Engineer: How does a small binder grip a surface that is partly a greasy helix and partly polar strands and loops? That is the problem posed by this site on the coenzyme Q-binding COQ10 START domain-containing protein from Psittacicella.

The target sequence is: MIVEHSIDVEYTCEQMFNLVANYEDYPIFIKNCKSSKTFTQKDNEVVAELEMSFAGISQKFSTLTKFYPNEKITMDLAEGPFEKLRGFWLFSDISSEGSGKKTRVQFYMDYKMNLFIEFLVGNKFKLAMVNMVDSFIHRAQTIYS

The starting minibinder is: SPLAGMSLEEILQFLQAAMPMLEAMMAAAAGGSSSSSGLHFDSNDEDAEEFLELMQEIQQMIAFVQQQMQQQRRRRRRRRRRRRR

In silico complex, binder last:
Amino acid sequence: MIVEHSIDVEYTCEQMFNLVANYEDYPIFIKNCKSSKTFTQKDNEVVAELEMSFAGISQKFSTLTKFYPNEKITMDLAEGPFEKLRGFWLFSDISSEGSGKKTRVQFYMDYKMNLFIEFLVGNKFKLAMVNMVDSFIHRAQTIYS
Amino acid sequence: SPLAGMSLEEILQFLQAAMPMLEAMMAAAAGGSSSSSGLHFDSNDEDAEEFLELMQEIQQMIAFVQQQMQQQRRRRRRRRRRRRR
Repeated sequence: MIVEHSIDVEYTCEQMFNLVANYEDYPIFIKNCKSSKTFTQKDNEVVAELEMSFAGISQKFSTLTKFYPNEKITMDLAEGPFEKLRGFWLFSDISSEGSGKKTRVQFYMDYKMNLFIEFLVGNKFKLAMVNMVDSFIHRAQTIYS
Repeated sequence: SPLAGMSLEEILQFLQAAMPMLEAMMAAAAGGSSSSSGLHFDSNDEDAEEFLELMQEIQQMIAFVQQQMQQQRRRRRRRRRRRRR
């Protein structure tokens, strides 16, 4: 299953990168996210654990997440109800003449859930991932002027 | 669909196996030992209602698949009787 989404926003790469990298805020504005924790592995790497809930069924999954400041976040499956999971965020400065106030935010995710979990909540999970970029855009509008 | 390409018999076996797994997840959540299943009922009545609706939908799917399997058996018997004339 592949999810791709791209949008151009009037915020800096740093603003959008920091918003997406702040996993601990996800439960505030990501509809089905109940908890988020990070466990530092190295300077630019964490294990990010998210708890998602659909119809009372909560599933925790974790990724080995690598940060490339203001440019990229990569995610690879660590634990969870997936046969595979990989993804990334890209933040590209598309402003004219170096103003820095216009960014292309790109999200990519390739995943496959195990059959039981896919049967139970797979459609709801896919919709949540498709809407992920929009959730961050709305959050940015709330916290940045 | 995650069940696409499965026979009616395979679908029935999967659905019938899913019900006891859901029941075990519910029992673990009610007992406070939720470390292995990942099912958490908050004190929110909506989550419990949604979960019960899911279980009811699975029961309806089991009944539907069983009915389709019986219709296939009846059609196959009718076709065999016609060809033996």

Analyst: Nonpolar side chains favor burial, while polar groups that give up water need new partners. All structures and effects here come from a prediction model, and real binding may differ.

Engineer: Binder Pro2, in the opening loop, rests against target Glu118 and Phe119. Verdict on P2V?

Analyst: Predicted to be detrimental. The candidate cannot be placed reliably on the target, so its contacts offer no explanation.

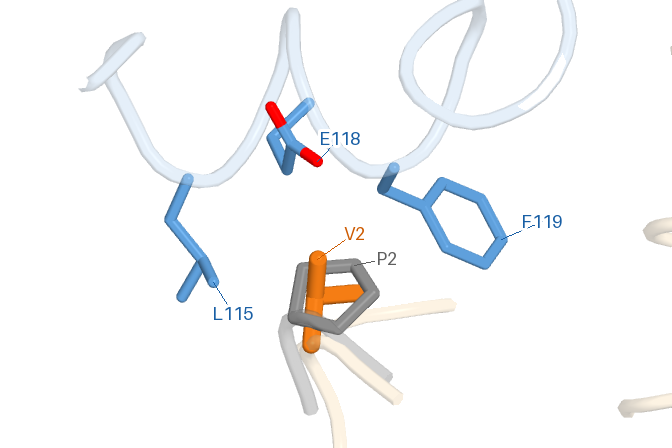
P2V near target Leu115, Glu118 and Phe119, with the old side chain gray, the new one orange and target residues blue. Only one of the repeated predictions is pictured each time, with dashes for its possible hydrogen bonds; the discussion ignores those that don't recur across predictions.

Engineer: Binder Pro20, in the first helix, has no lasting target contact, and loop residue His40 grazes target Glu51, Gly56 and Ser58. Do P20Q and H40Y strengthen binding?

Analyst: Yes, predicted binding is far stronger, and this becomes the current lead. Tyr40 hydrogen bonds to target Glu51, lies against Ser58 and Gln59, and takes over from binder Gly38 in pairing with the Ser58 backbone. Gln20 makes no consistent contact, but removing proline may steady the helix. Either substitution could be responsible.

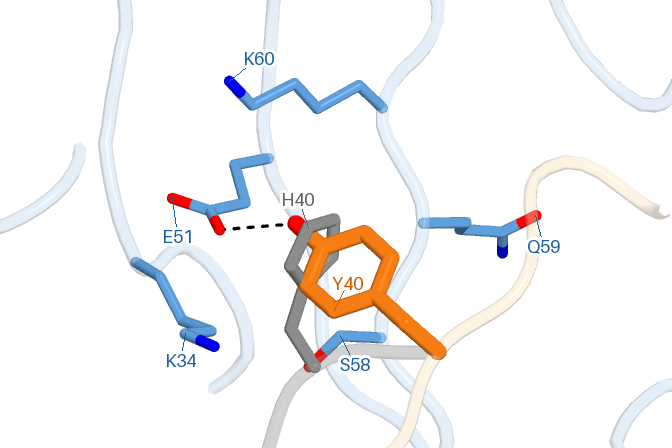
H40Y with the two binders superimposed, beside target Lys34, Glu51, Ser58, Gln59 and Lys60.

Engineer: In the first helix, binder Ala18 touches target Phe116 and Phe119. Tell me if A18S compromises binding.

Analyst: No, predicted binding is intact, though no better, so alanine stays. Ser18 keeps only the contact with target Phe119, and is probably small enough to be accommodated.

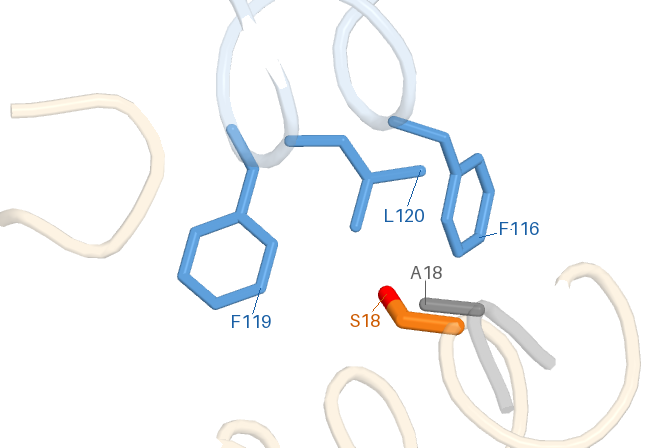
A18S beside target Phe116, Phe119 and Leu120.

Engineer: Binder Phe14 sits against target Leu115, Phe116 and Phe119. Binder Asp47 hydrogen bonds to target Ser53 and the Gly56 backbone. How would F14H with D47E change the interaction?

Analyst: It would be much weaker, with no dependable pose predicted. Histidine may be too polar for that greasy patch, and glutamate's extra carbon may strain the loop, but the effects cannot be separated.

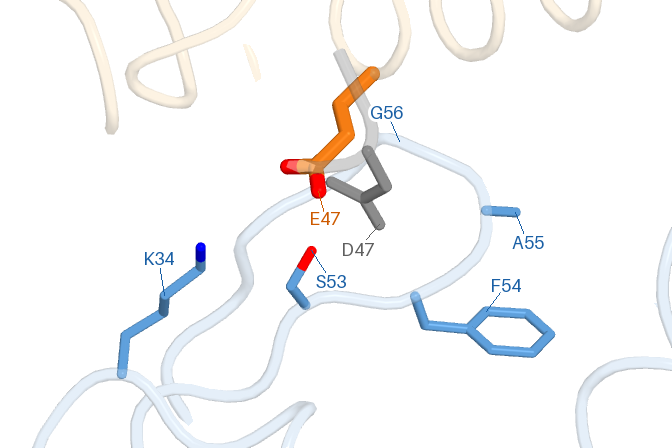
D47E beside target Lys34, Ser53, Phe54, Ala55 and Gly56.

Engineer: Binder Ala48, in the second helix, just brushes target Gly56. Verdict on A48L?

Analyst: Detrimental in the model. Leu48 finds no stable target contact, and the salt bridge to target Lys34 passes from binder Asp45 to Asp47. The added bulk may disturb the neighboring loop.

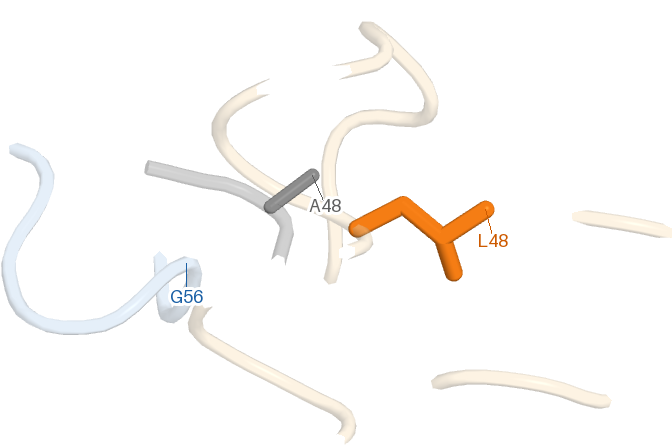
A48L near target Gly56.

Engineer: Binder Leu15, in the first helix, leans on target Phe119. Does L15F strengthen binding?

Analyst: No, it is expected to get much weaker. Phe15 still meets target Phe119, but binder Leu3 loses hold of it. The rigid ring probably crowds the cluster around that residue.

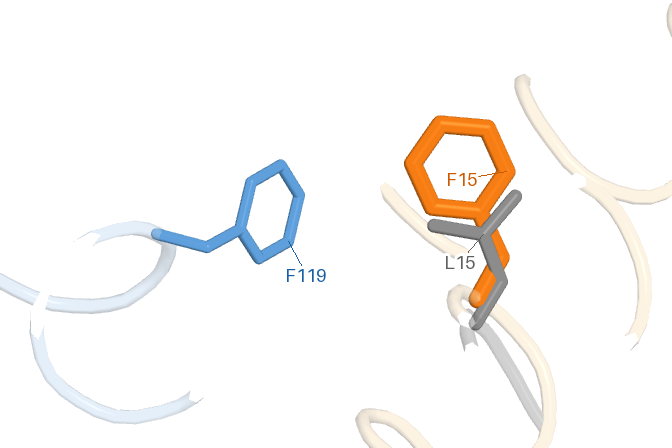
L15F beside target Phe119.

Engineer: Binder Tyr40 bonds to target Glu51 and Ser58. Binder Phe51 lies against target Gly56 and Ile57, with a backbone hydrogen bond to Ala55. Tell me if Y40F with F51W compromises binding.

Analyst: Yes, severely, by the prediction, and no convincing complex emerges. Phenylalanine lacks the hydroxyl suited to target Glu51, and tryptophan may be too large for its place. Either could explain it.

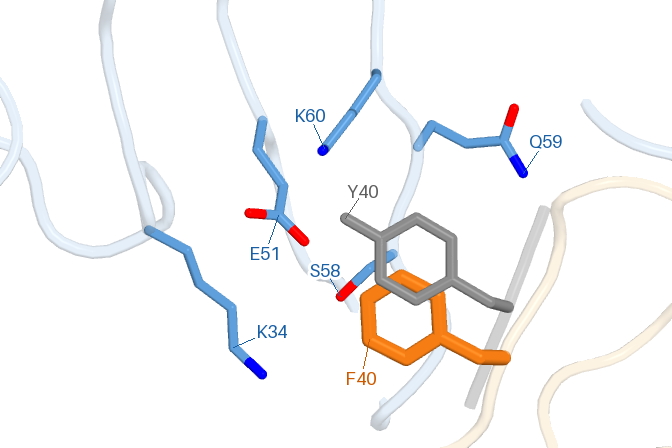
Y40F beside target Lys34, Glu51, Ser58, Gln59 and Lys60.

Engineer: Binder Phe14 covers target Leu115, Phe116 and Phe119, while loop residue Leu39 nestles among target Ile57, Gln59, Pro81 and Ile117. How would F14Y with L39T change the interaction?

Analyst: It should weaken greatly, and the binder's placement becomes uncertain. Both substitutions bring hydroxyls to mostly nonpolar surroundings, and threonine fills less space, so both are plausible causes.

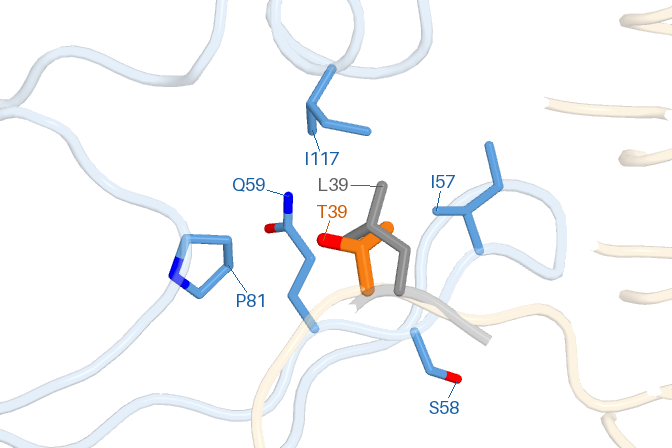
L39T beside target Ile57, Ser58, Gln59, Pro81 and Ile117.

Engineer: Binder Ala17, within the first helix, touches target Phe116. Verdict on A17P?

Analyst: Predicted to be highly detrimental, although the contact with target Phe116 survives. Proline has no backbone amide hydrogen, so it likely distorts the helix.

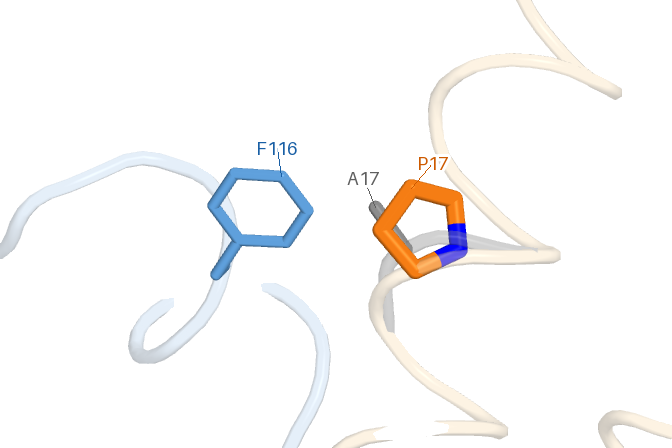
A17P beside target Phe116.

Engineer: Binder Leu22 contacts target Ile57 and Leu120, and binder Tyr40 lies along target Glu51, Ser58 and Gln59. Do L22A and Y40H strengthen binding?

Analyst: No, computed binding falls sharply, with no trustworthy pose. Alanine may leave a hydrophobic gap, and histidine made only glancing contact in the starting design. Neither substitution is isolated here.

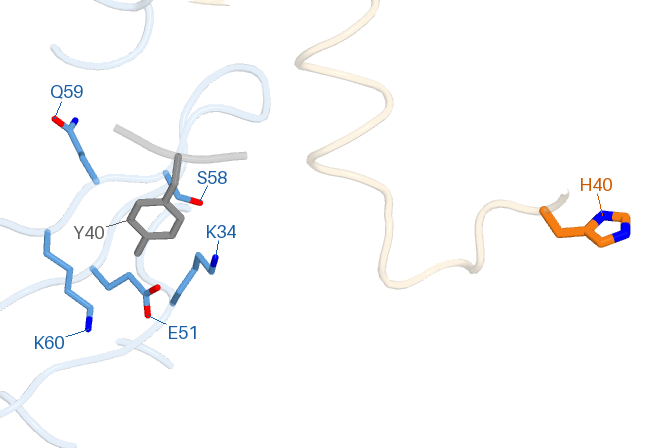
Y40H with the two binders superimposed, beside target Lys34, Glu51, Ser58, Gln59 and Lys60.

Engineer: Binder Phe41, in the middle loop, only skims target Gly56. Tell me if F41R compromises binding.

Analyst: Yes, a large loss is predicted. Arg41 remains marginal, but binder Leu39 loses target Pro81, binder Tyr40 loses target Gln59, and binder Asp42 gains bonds to target Gly56 and Ser58. A long, charged side chain may rearrange this loop unfavorably.

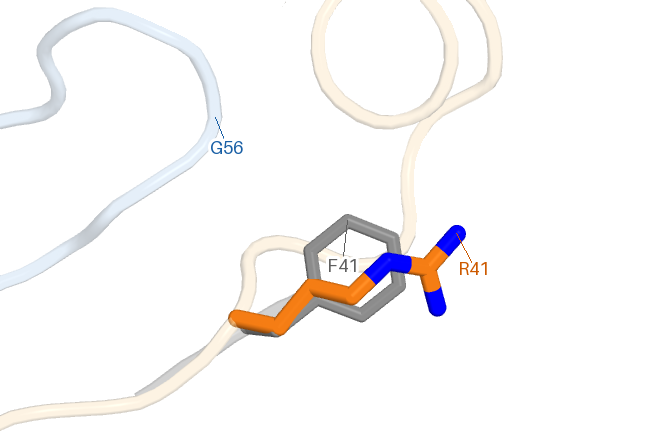
F41R near target Gly56.

Engineer: Back to binder Leu15, which rests on target Phe119. How would L15A change the interaction?

Analyst: The model says it would weaken. Ala15 scarcely reaches target Phe119, and binder Leu39 and Leu54 lose target Pro81 and Leu120, respectively. With phenylalanine faring badly too, leucine's size and shape seem to suit this spot.

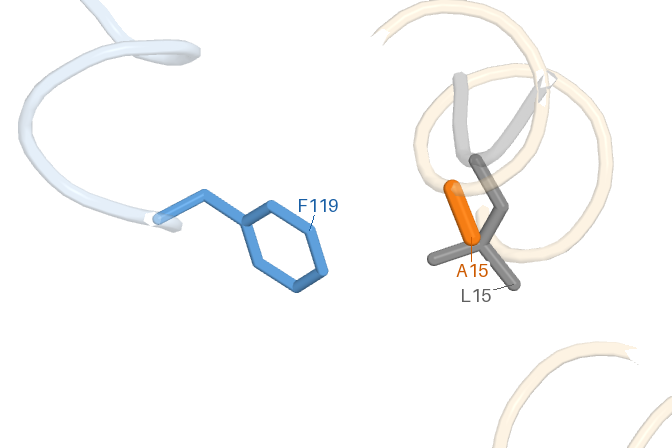
L15A beside target Phe119.

Engineer: Binder Leu39 sits among target Ile57, Gln59, Pro81 and Ile117. Verdict on L39Y?

Analyst: Predicted to be beneficial, and it becomes the current lead, keeping Gln20 and Tyr40. Tyr39 has the same partners, while binder Met21 gains target Ile117 and binder Ile58 gains target Leu120, though Pro2 and Ala18 each give up some contact. No new hydrogen bond appears, so the broad ring probably fills the space better.

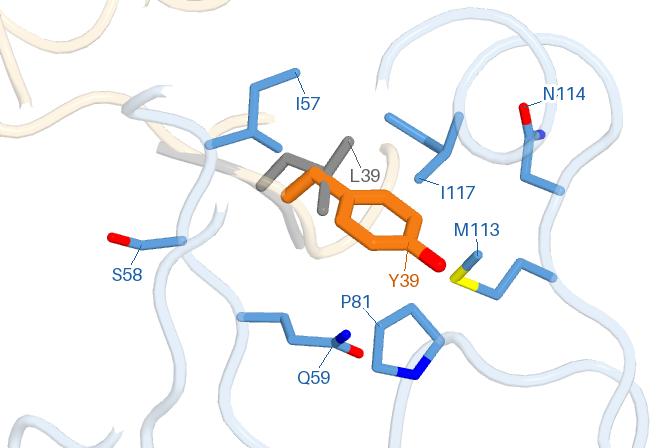
L39Y beside target Ile57, Ser58, Gln59, Pro81, Met113, Asn114 and Ile117.

Engineer: Binder Pro2 now touches target Leu115 and Phe119, and binder Asp47 still bonds to target Ser53 and Gly56. Do P2V and D47G strengthen binding?

Analyst: No, predicted binding stays about the same, so neither is kept. Val2 retains proline's contacts, and the earlier penalty for valine may depend on the surrounding design. Gly47 loses its hydrogen bonds, but binder Asp45 picks up target Ser53, perhaps compensating.

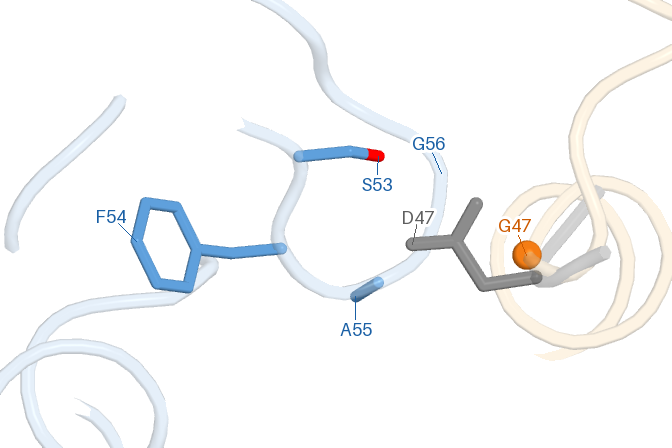
D47G beside target Ser53, Phe54, Ala55 and Gly56.

Engineer: Binder Asp47 holds target Ser53 and Gly56, and binder Phe51 meets target Ala55, Gly56 and Ile57. Tell me if D47E with F51I compromises binding.

Analyst: Yes, the expected loss is large. Glu47 keeps target Ser53 but no longer hydrogen bonds to Gly56, and Ile51 loses target Ala55 and Ile57. Binder Asp45 loses its salt bridge, and binder Asp42 nears the like charge of target Glu51. Since the glycine candidate held up, poor fit of either new side chain seems likelier than lost Asp47 bonds alone.

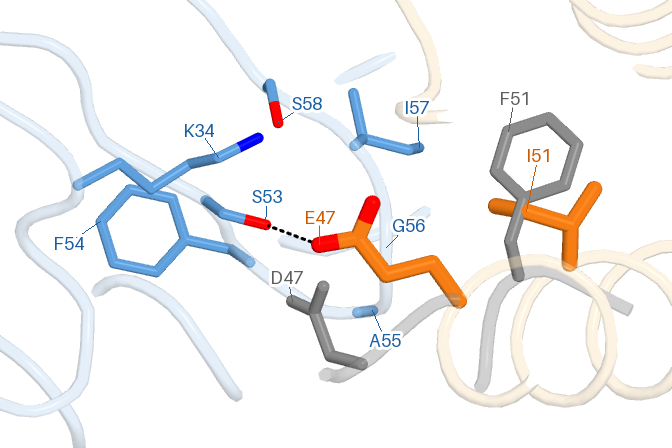
D47E and F51I beside target Lys34, Ser53, Phe54, Ala55, Gly56, Ile57 and Ser58.

Engineer: Binder Ala17 touches target Phe116, and binder Phe41 grazes target Gly56. How would A17K with F41V change the interaction?

Analyst: It likely wouldn't change it, so the current lead stands. Lys17 still touches target Phe116, Val41 stays peripheral, and binder Asp47 replaces Asp45 in bridging to target Lys34. Lysine suits a helix as proline does not, and valine avoids arginine's charge, which may explain the tolerance.

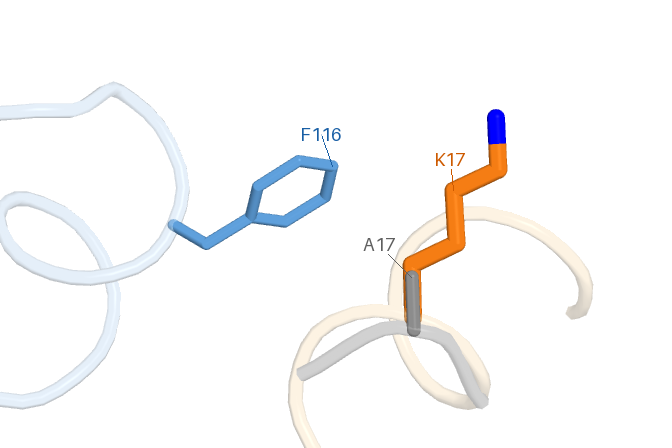
A17K beside target Phe116.

Engineer: In the current lead, binder Ala18 only brushes target Phe116 and Leu120. Verdict on A18S here?

Analyst: Neutral again in the prediction, and not adopted. Ser18 lightly touches those residues and target Phe119, suggesting that either small side chain will do.

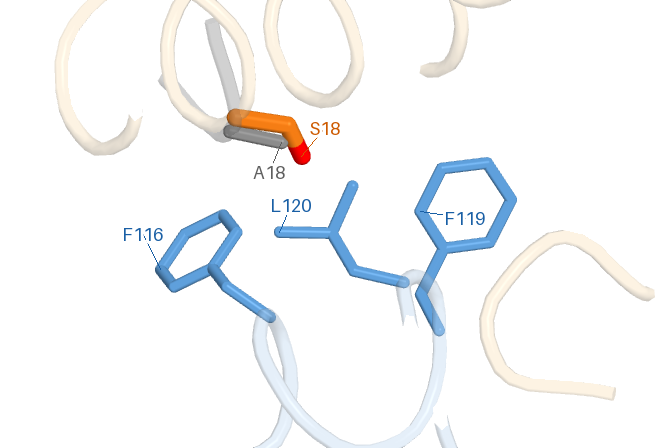
A18S in the Tyr39 binder, beside target Phe116, Phe119 and Leu120.

Engineer: Binder Ile58, in the second helix, lies against target Phe119 and Leu120. Does I58V strengthen binding?

Analyst: No, modelled binding is about the same, and isoleucine stays. Val58 retains just a light touch on target Leu120. Other binder residues probably cover the patch well enough.

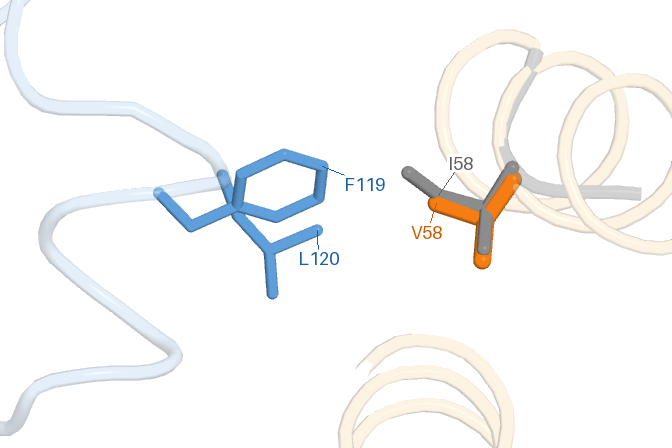
I58V beside target Phe119 and Leu120.

Engineer: Which design comes out best, and what does this target want from a binder?

Analyst: The best carries P20Q, L39Y and H40Y. Its interface is confidently modelled, and it is predicted to bind far better than the start.

Its sequence is: SPLAGMSLEEILQFLQAAMQMLEAMMAAAAGGSSSSSGYYFDSNDEDAEEFLELMQEIQQMIAFVQQQMQQQRRRRRRRRRRRRR

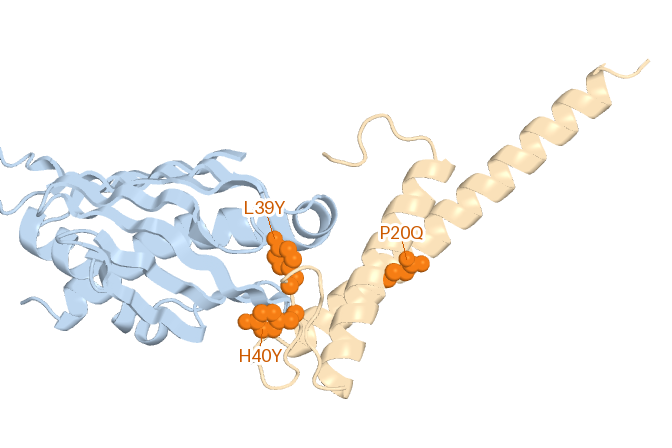
The final complex, with the target pale blue, the binder pale orange and side chains that differ from the start as orange spheres.

The predictions favor nonpolar cover for target Leu115, Phe116, Phe119 and Leu120, supplied largely by binder Phe14, Leu15, Met21, Leu22, Leu54 and Ile58. Position 15 prefers leucine to a smaller or an aromatic side chain, while 18 accepts serine and 58 valine.

Along the target's strands, they favor two binder tyrosines: Tyr39 against target Ile57, Pro81 and Ile117, and Tyr40 bonding to target Glu51 and Ser58. Binder Phe51 adds an aromatic face against target Ile57, and the acidic binder loop meets target Lys34 and Ser53, apparently with some freedom over which aspartate does so.

They disfavor proline at binder position 17, arginine at 41 and leucine at 48, so even residues with little target contact need care. On the evidence of paired substitutions only, they also warn against polar rings at 14, alanine at 22, threonine at 39, glutamate at 47, and replacing Tyr40 or Phe51.